The target was phage tail assembly chaperone G from Clostridium cadaveris, or possibly one domain of it. Its site combined helical surfaces, where aromatic and aliphatic side chains lay among charged ones, with a largely polar loop.

Target sequence: MKITINNKEYKSVKMTRKYYKIYMEAFKQLENKEMYEDDDLDLMIKILVKLYDNNFTEDDINNELSVYEIVYNFMMLQENELLELNKKIEKAQKAFQKSKQ

The starting binder was an antibody Fv: VH: EVQLQQSGAELVKPGASVKLSCTASGFSLIVRFIHWVKQRPEQGLEWIGRILAYENYIKYDPKFQGKATITADTSSNAAYLQLSSLTSEDTAVYFCARGQFNYFYWGQGTLVTVSS VL: DIVLTQSPASLAVSLGQRATISCRASESLPPLLSEYFHWYQQKPGQPPKLLIYRASTLHSGIPTRFSGSGSRTDFTLTINPVEADDVATYYCQQSLLGSVAFGGGTKLEIK

Computed backbone of the complex, before any changes:
Amino acid sequence: MKITINNKEYKSVKMTRKYYKIYMEAFKQLENKEMYEDDDLDLMIKILVKLYDNNFTEDDINNELSVYEIVYNFMMLQENELLELNKKIEKAQKAFQKSKQ
Amino acid sequence: EVQLQQSGAELVKPGASVKLSCTASGFSLIVRFIHWVKQRPEQGLEWIGRILAYENYIKYDPKFQGKATITADTSSNAAYLQLSSLTSEDTAVYFCARGQFNYFYWGQGTLVTVSS
Amino acid sequence: DIVLTQSPASLAVSLGQRATISCRASESLPPLLSEYFHWYQQKPGQPPKLLIYRASTLHSGIPTRFSGSGSRTDFTLTINPVEADDVATYYCQQSLLGSVAFGGGTKLEIK
Repeated sequence: MKITINNKEYKSVKMTRKYYKIYMEAFKQLENKEMYEDDDLDLMIKILVKLYDNNFTEDDINNELSVYEIVYNFMMLQENELLELNKKIEKAQKAFQKSKQ
Repeated sequence: EVQLQQSGAELVKPGASVKLSCTASGFSLIVRFIHWVKQRPEQGLEWIGRILAYENYIKYDPKFQGKATITADTSSNAAYLQLSSLTSEDTAVYFCARGQFNYFYWGQGTLVTVSS
Repeated sequence: DIVLTQSPASLAVSLGQRATISCRASESLPPLLSEYFHWYQQKPGQPPKLLIYRASTLHSGIPTRFSGSGSRTDFTLTINPVEADDVATYYCQQSLLGSVAFGGGTKLEIK
């Protein structure tokens, strides 16, 4: 997963079980919210900084990203990981079918 | 209060197209996934696809490629499902739902009847 | 793609007895599938209603006589005791792997 801040591109950490747990604990607090409040955005920002290995700060996000950009990048951390897993499963399934021919 | 309000029932002829709407209140659909689900009479639930209006991020089930077109209008906080080249197989209730990779919060559904 | 096979397709249960509904995923899945596995109740003319999410977590306002269990490929919804208000069709859902799948449904009736 990639994010651009101040015309610099950053790559998210590998979504290990440690980082997945951190993300999901935050996501579970947010998933049923009708509207995101300042404290919810603060939580998303903290998770983004962690999952990008502290290569930028909370102030960088607060000053450079819109509210919609913050929410989008937070949500896409999970979606991108699921998409990559799905691609690996599809590739393995195709290889298995080919080996049986 | 989170609500998904769907447009009213449609009676349409074979070969026509129809566009269904799903308007969100109590949240912004711009950064929430909206899904569409088909349910034929006395049948199960079929996932059609989903949209995230921010960045126009859309995915379809392969069965609905070419049949369904999902769009969103951020200014009206609404998502749309367009169905083309209607046949009797398209007679169903169509649900929109909000879901963030987990469970769905459902709209009330829109009945589409394809009849000559 | 992951197919969910629900069984039985229909079930008749006396009031006060236990109903058990099974849902099996077509493939051995990642260890976290339970995070993306849910149960819904649907009554005629209504949208589906969430009962249980993440395989075993009871949704707010759902009676404790509903419970969910399971792991890997085999998941179970239990209704104990069955009440008249439980006449409905029940669906399992998997939301993992970039696609959403539903089970075929189980119609519960009172005998």

The helical parts of the site lay within Tyr20–Lys28 and Tyr68–Ile89, and the loop ran from Glu31 to Tyr36. Binder residues carry H: or L: for the heavy or light chain, numbered sequentially along each, and unprefixed residues belong to the target. Every structure and binding outcome was computed from modeled complexes, and none was measured.

The first variant had leucine in place of H:Ile30 and glutamine in place of L:Glu35, in CDR-H1 and CDR-L1. The starting design could not be placed reliably on the target, so neither old residue had known partners. Taken together, the replacements appeared to disfavor predicted binding. The variant's position was also uncertain, leaving no contacts to explain the result, and the starting design remained the current lead.

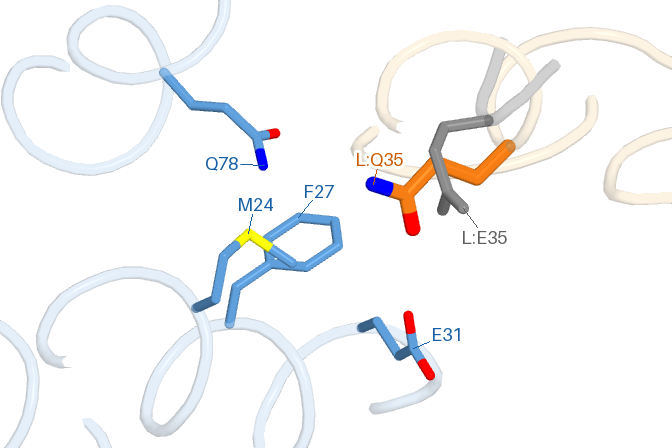
Glutamine in place of L:Glu35 is shown near Met24, Phe27, Glu31 and Gln78, with the old binder laid onto the new pose, the old side chain gray, the new one orange and target residues blue. The close-ups each come from a single predicted structure, whose polar contacts are dashed; the description keeps to bonds found in a majority of the models.

Next came tyrosine in place of H:Val31 in CDR-H1 and leucine in place of H:Lys59 in CDR-H2, again without established contacts. Once these replacements were made, the modeled interaction was undermined. One added aromatic bulk and the other removed a charge, but without a dependable complex neither could be blamed.

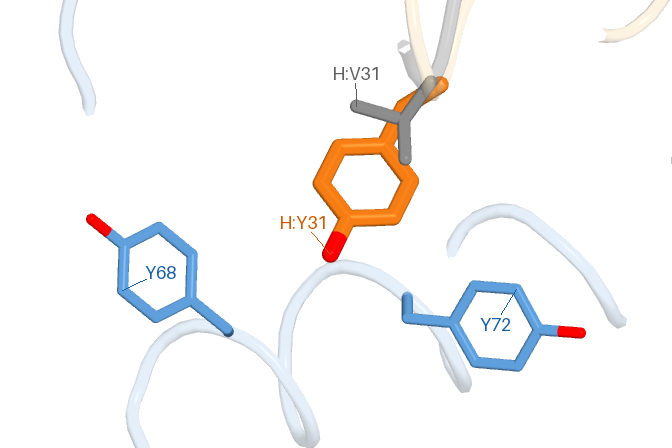
Tyrosine in place of H:Val31 is shown near Tyr68 and Tyr72, with the old binder laid onto the new pose.

The same positions then received alanine in place of H:Val31 and arginine in place of H:Lys59. In this binder, the pair reduced predicted binding. Shrinking the valine while keeping the positive charge likewise left the complex undefined and the cause unclear.

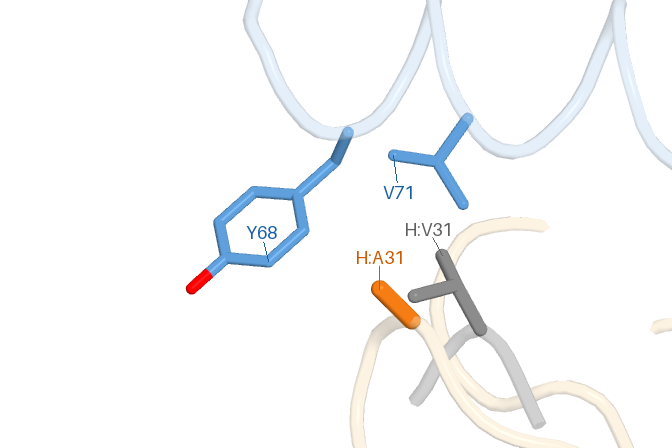
Alanine in place of H:Val31 is shown with Tyr68 and Val71.

Phenylalanine in place of H:Tyr54 in CDR-H2 was combined with asparagine in place of H:Arg98 in CDR-H3, both of unknown contacts. The pair was evaluated for its effect on modeled binding, and the call was unfavorable. No trustworthy arrangement emerged, and the losses of a hydroxyl and a charge could not be separated.

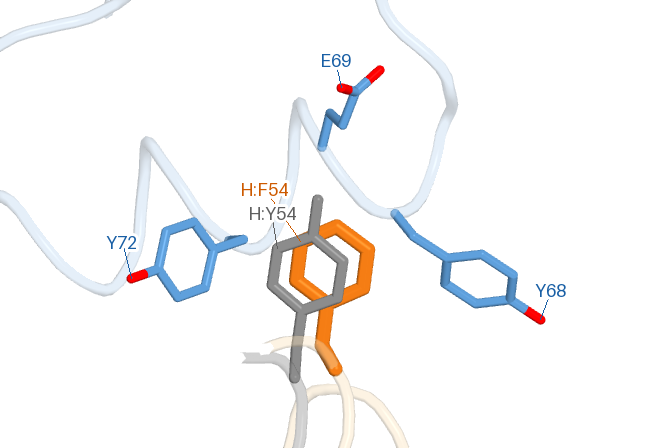
Phenylalanine in place of H:Tyr54 is shown with Tyr68, Glu69 and Tyr72.

Another variant carried proline in place of H:Asn102 in CDR-H3 and phenylalanine in place of L:Leu32 in CDR-L1, whose partners were equally uncertain. The computed call was for worse binding. Proline restricts a loop and removes a backbone hydrogen-bond donor, but the unresolved complex could not show whether that mattered.

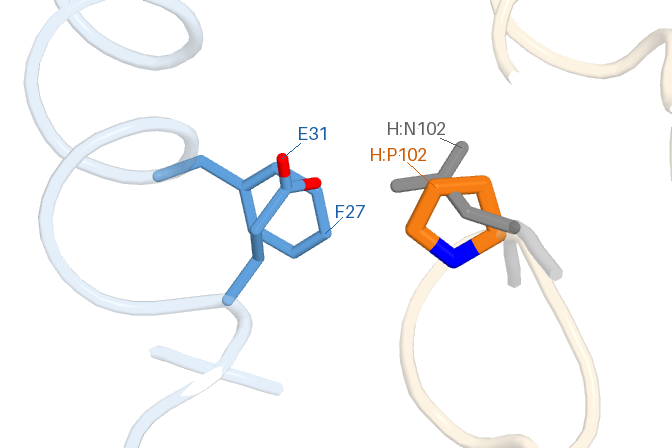
Proline in place of H:Asn102 is shown with Phe27 and Glu31.

Valine in place of H:Leu52 shortened a CDR-H2 side chain with no assigned contacts. This variant's predicted binding was stronger than that of the starting design, and it became the current lead. The Fv now had a well-defined position, with H:Val52 against Tyr72. The more compact side chain probably let the loop settle onto the helix.

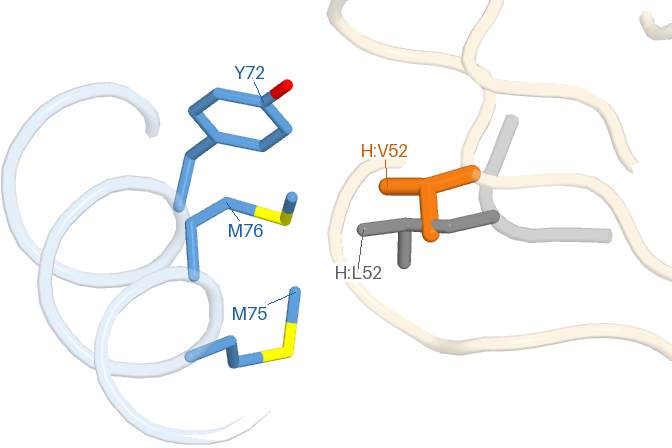
Valine in place of H:Leu52 is shown with Tyr72, Met75 and Met76.

Aspartate in place of H:Arg32 reversed a charge in CDR-H1. The arginine had lain against Tyr36 and hydrogen-bonded to it and to the backbone of Lys33 and Glu34. Taken on its own, the replacement appeared to disfavor predicted binding strongly. The complex lost its definition, plausibly because a short carboxylate could neither match the arginine's reach nor donate hydrogen bonds to backbone carbonyls.

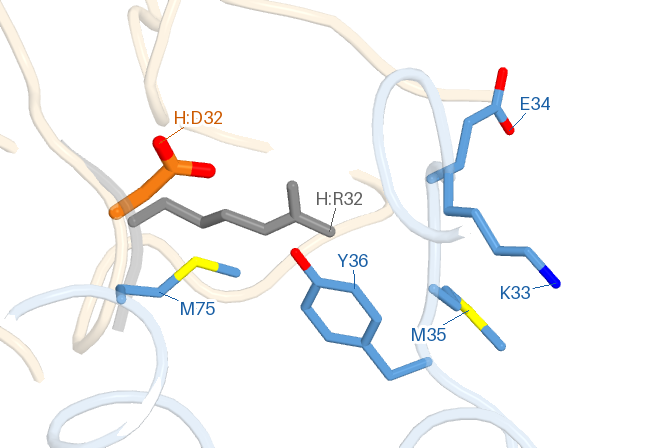
Aspartate in place of H:Arg32 is shown with Lys33, Glu34, Met35, Tyr36 and Met75.

Histidine in place of H:Arg50 altered a CDR-H2 residue that had formed a salt bridge with Glu79. Once it was made, the modeled interaction was preserved at about the level of the current lead, which was retained. The histidine found no lasting partner. H:Phe33 gained contact with Met76, while L:Leu29 left Ile89 and L:Leu96 left Leu82. The salt bridge therefore seemed dispensable, perhaps because its attraction barely repaid the cost of stripping water from the charges.

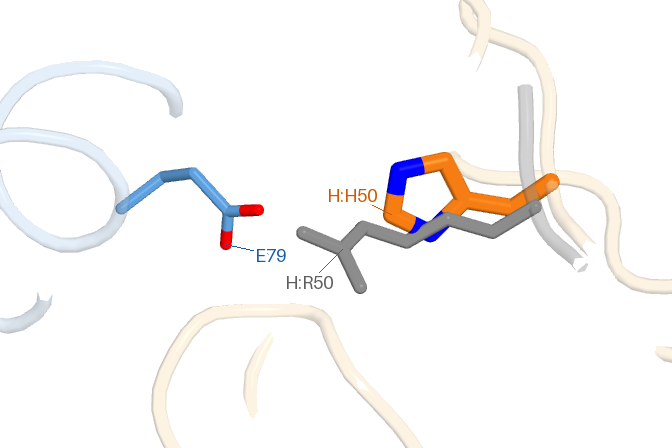
Histidine in place of H:Arg50 is shown with Glu79.

Tyrosine in place of H:Phe33, a CDR-H1 residue resting on Met75, was paired with tryptophan in place of H:Arg50, the partner of Glu79. In this binder, the pair sharply reduced predicted binding, and the Fv could no longer be placed reliably. Since histidine had been tolerated at H:50, the missing salt bridge was an unlikely explanation by itself. Crowding by the indole or the added hydroxyl was more plausible.

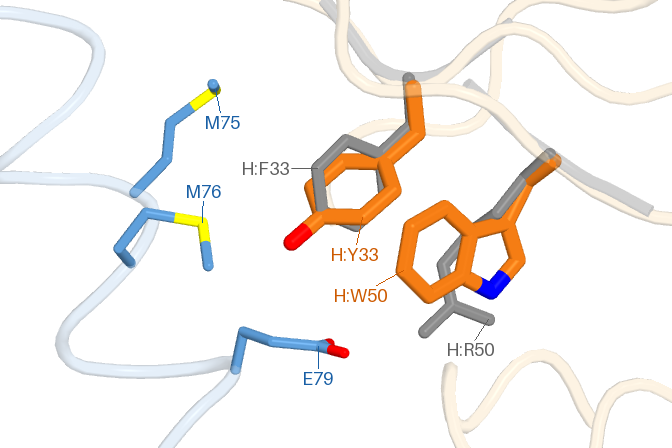
Tyrosine in place of H:Phe33 and tryptophan in place of H:Arg50 are shown near Met75, Met76 and Glu79, with the variant laid onto the earlier design's pose.

Threonine in place of H:Ile30, which had touched Tyr68, came with valine in place of L:Pro31, a CDR-L1 residue without a persistent contact. The pair was evaluated for its effect on modeled binding, and the call was favorable, making this the current lead. H:Thr30 stayed against Tyr68, and L:Val31 reached Leu85. The new hydrophobic contact may have helped, as may a more polar residue at H:30, but their shares were unknown.

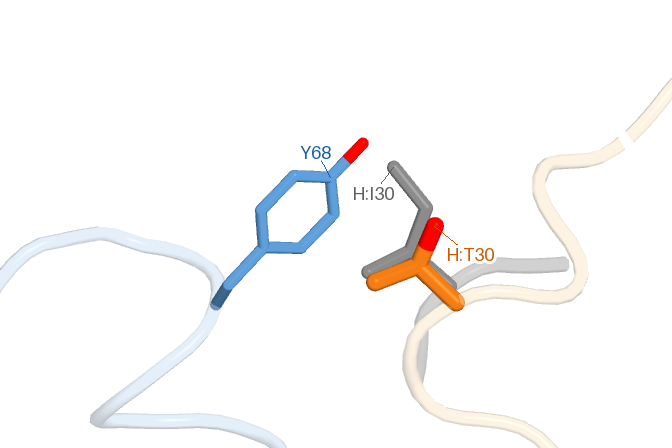
Threonine in place of H:Ile30 is shown with Tyr68.

Aspartate in place of H:Ser28 changed a CDR-H1 residue that had hydrogen-bonded to Tyr68. The computed call was for better binding, and the replacement was carried forward. The aspartate kept the hydrogen bond and also lay against the tyrosine. A carboxylate is a good acceptor for a phenolic hydroxyl, which, with the added contact, probably accounted for the gain.

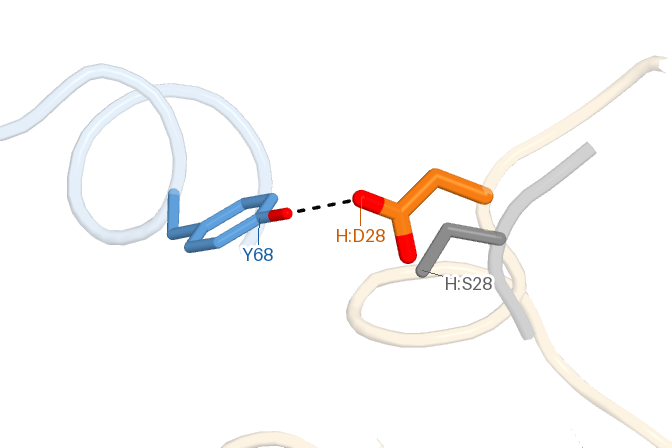
Aspartate in place of H:Ser28 is shown with Tyr68.

Lysine in place of H:Asp28, the partner of Tyr68, was then joined by valine in place of H:Arg32, which had held the Lys33–Glu34 backbone and touched Tyr36. This variant's predicted binding was far weaker than that of the current lead, and its position became uncertain. Valine, like aspartate earlier, could not supply the arginine's hydrogen bonds, although the charge reversal at H:28 may also have contributed.

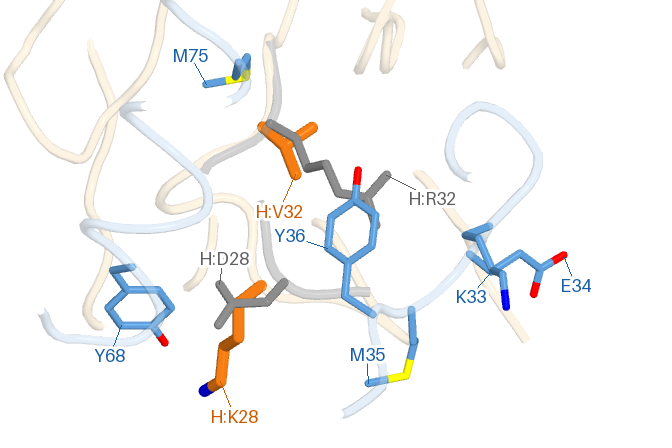
Valine in place of H:Arg32 and lysine in place of H:Asp28 are shown with Lys33, Glu34, Tyr36 and Tyr68.

Lysine in place of H:Phe101 removed a CDR-H3 ring that had sat against Gln78, Glu79 and Leu82. Taken on its own, it appeared to disfavor predicted binding heavily. No dependable complex remained. A flexible, charged chain was presumably a poor substitute for the ring's broad nonpolar face, even with a glutamate nearby.

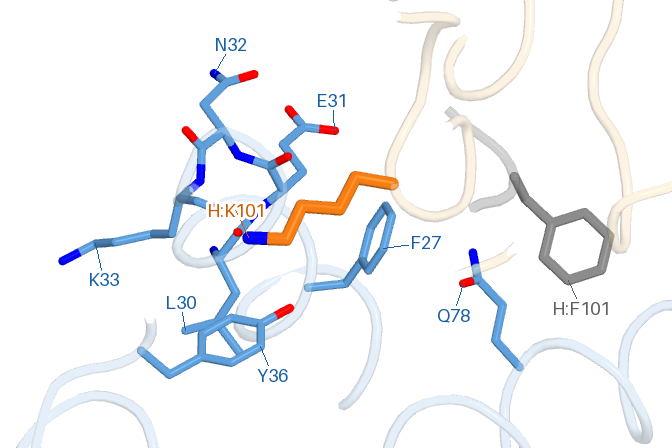
Lysine in place of H:Phe101 is shown near Phe27, Glu31, Asn32 and Gln78, with the variant laid onto the earlier design's pose.

Tryptophan in place of L:Tyr53, a framework residue grazing Glu31 and Asn32, accompanied asparagine in place of L:Leu97, which had brushed Leu83 and Asn86 from CDR-L3. Once both were made, the modeled interaction was undermined, and they were dropped. The tryptophan remained as marginal as the tyrosine, while the asparagine settled against Asn86. These contacts did not explain the decline.

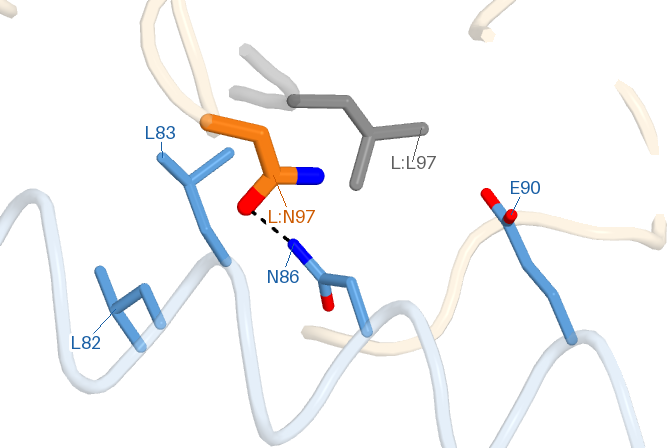
Asparagine in place of L:Leu97 is shown with Leu82, Leu83, Asn86 and Glu90.

Phenylalanine in place of H:Tyr54 returned, now with leucine in place of H:Phe104 in CDR-H3. The tyrosine had rested on Tyr68 and Tyr72, whereas H:Phe104 had no regular partner. In this binder, the pair boosted predicted binding and became the current lead. H:Phe54 kept both aromatic neighbors and added Glu69, H:Leu104 made no sustained contact, and H:Arg32 regained a hydrogen bond to Tyr36. The ring may have fitted better without its hydroxyl, though leucine could have acted indirectly. The earlier loss with H:Phe54 may have reflected its companion replacement at H:Arg98 or the different parent design.

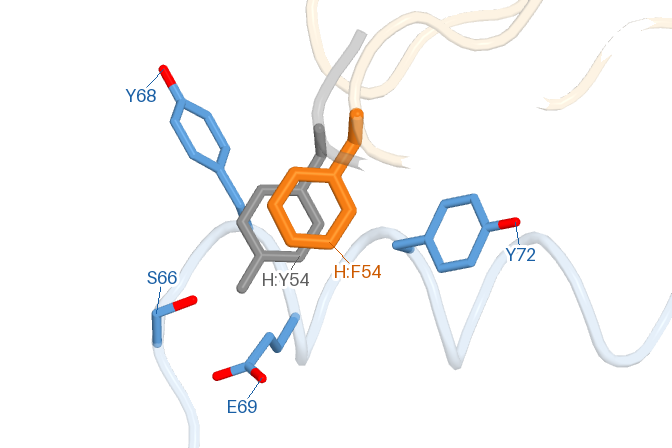
Phenylalanine in place of H:Tyr54 is shown with Ser66, Tyr68, Glu69 and Tyr72.

Asparagine in place of H:Tyr57 in CDR-H2 was combined with phenylalanine in place of H:Tyr103 in CDR-H3. H:Tyr57 had touched Met76 and Glu79 and hydrogen-bonded to the latter, while H:Tyr103 had hydrogen-bonded to Asn32. The pair was evaluated for its effect on modeled binding, and the call was favorable, so both were kept. H:Asn57 hydrogen-bonded to Tyr72, and H:Phe103 had no stable partner. Elsewhere H:Phe33 reached Met76 and H:Arg98 bonded to the backbone of Lys33 and Glu34, while H:Val31 left Tyr72, H:Val52 left Met75 and H:Asn102 left Phe27. The benefit probably came from this wider resettling, which could not be assigned to either replacement.

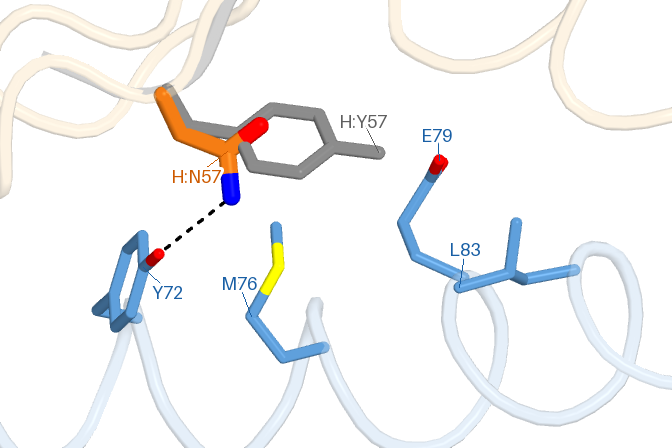
Asparagine in place of H:Tyr57 is shown with Tyr72, Met76, Glu79 and Leu83.

Leucine in place of H:Phe33, by then spanning Met75, Met76 and Glu79, was paired with glutamine in place of L:Leu96, a CDR-L3 residue skimming Leu82 and Leu85. The computed call was for much worse binding. H:Leu33 retained only Met75, and L:Gln96 just reached Leu82 and Asn86. H:Phe101 lost Glu79 and Leu82, and H:Gln100 traded its hydrogen bond to Glu79 for one to Gln78. New contacts of H:Gln100 with Phe27 and H:Val52 with Met75 did not compensate. The smaller side chain at H:33 may have loosened the central packing, though the glutamine could have shared responsibility.

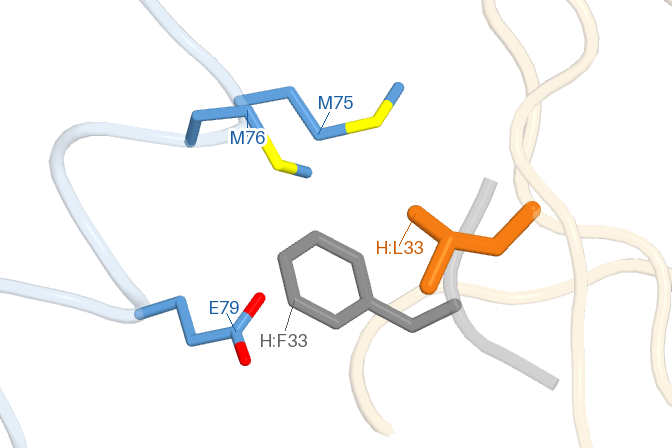
Leucine in place of H:Phe33 is shown with Met75, Met76 and Glu79.

Lysine in place of H:Phe101 was revisited alongside arginine in place of H:Asn102. The ring had contacted Phe27, Gln78, Glu79 and Leu82, and the asparagine had hydrogen-bonded to Glu31 and Asn32. This variant's predicted binding was weaker than that of the current lead. The complex stayed defined this time, with H:Lys101 touching Phe27 and Gln78 and forming a salt bridge to Glu79, and H:Arg102 pairing with Glu31. H:Gln100 gained Phe27, a backbone hydrogen bond from H:Arg98 moved from Glu34 to Asn32, and L:Tyr53 left Glu31. The new ion pairs apparently could not repay the lost Leu82 packing and asparagine hydrogen bonds.

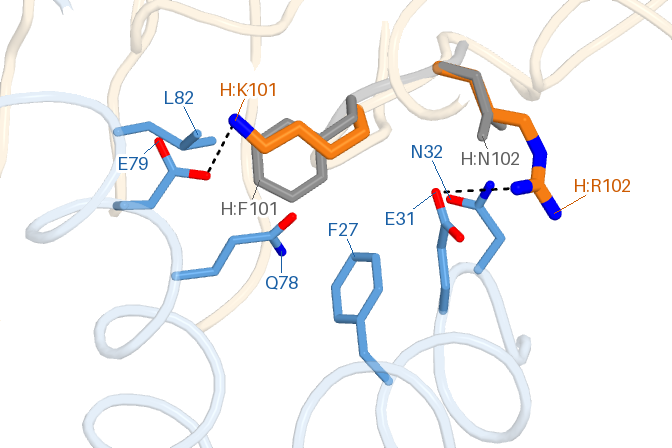
Lysine in place of H:Phe101 and arginine in place of H:Asn102 are shown with Phe27, Glu31, Asn32, Gln78, Glu79 and Leu82.

The best design overall was thus the lead that had acquired H:Asn57 and H:Phe103, on top of H:Asp28, H:Thr30, H:Val52, H:Phe54, H:Leu104 and L:Val31. Its predicted binding was far better than that of the start, and its interface was modeled with confidence.

Final sequence: VH: EVQLQQSGAELVKPGASVKLSCTASGFDLTVRFIHWVKQRPEQGLEWIGRIVAFENNIKYDPKFQGKATITADTSSNAAYLQLSSLTSEDTAVYFCARGQFNFLYWGQGTLVTVSS VL: DIVLTQSPASLAVSLGQRATISCRASESLPVLLSEYFHWYQQKPGQPPKLLIYRASTLHSGIPTRFSGSGSRTDFTLTINPVEADDVATYYCQQSLLGSVAFGGGTKLEIK

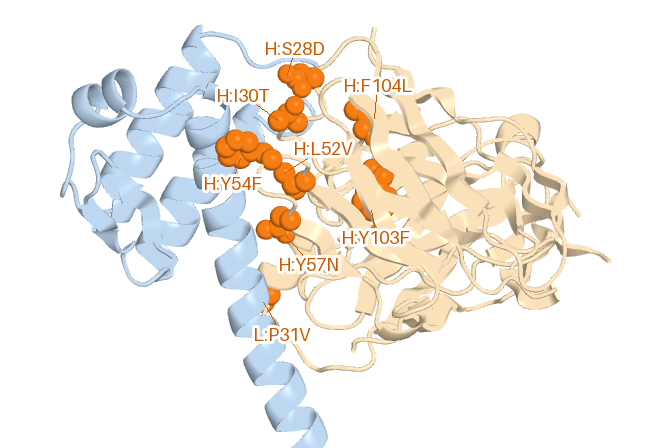
The whole final complex is shown with the target pale blue, the binder pale orange and side chains that differ from the start as orange spheres.

The predictions favored a binder that covered the helical surface with closely fitted rings and held the loop by hydrogen bonds. At the center, they favored phenylalanine at H:101, against Phe27, Gln78, Glu79 and Leu82, and at H:33, over Met75, Met76 and Glu79, although H:33 was never changed alone. Tyr72 suited a compact valine at H:52 and Tyr68 an aspartate at H:28, each supported by a single replacement. H:Thr30, H:Phe54 and H:Asn57 completed that patch, with evidence only from pairs.

The loop called for long hydrogen-bond donors, above all H:Arg32, joined by H:Arg98 at the Lys33–Glu34 backbone, while H:Asn102 met Glu31 and Asn32. The light chain lined the flank, with L:Tyr36 bonded to Tyr20 and Gln78, L:Glu35 paired with Lys28, L:Arg54 with Glu31, and leucines against Tyr20 and Ile89.

The predictions argued against shortening H:Arg32, putting lysine at H:101 and, less certainly, departing from phenylalanine at H:33 or adding bulk at H:50. Salt bridges to Glu79 seemed a poor trade for aromatic packing, since one was lost with little computed effect and another came with weaker predicted binding.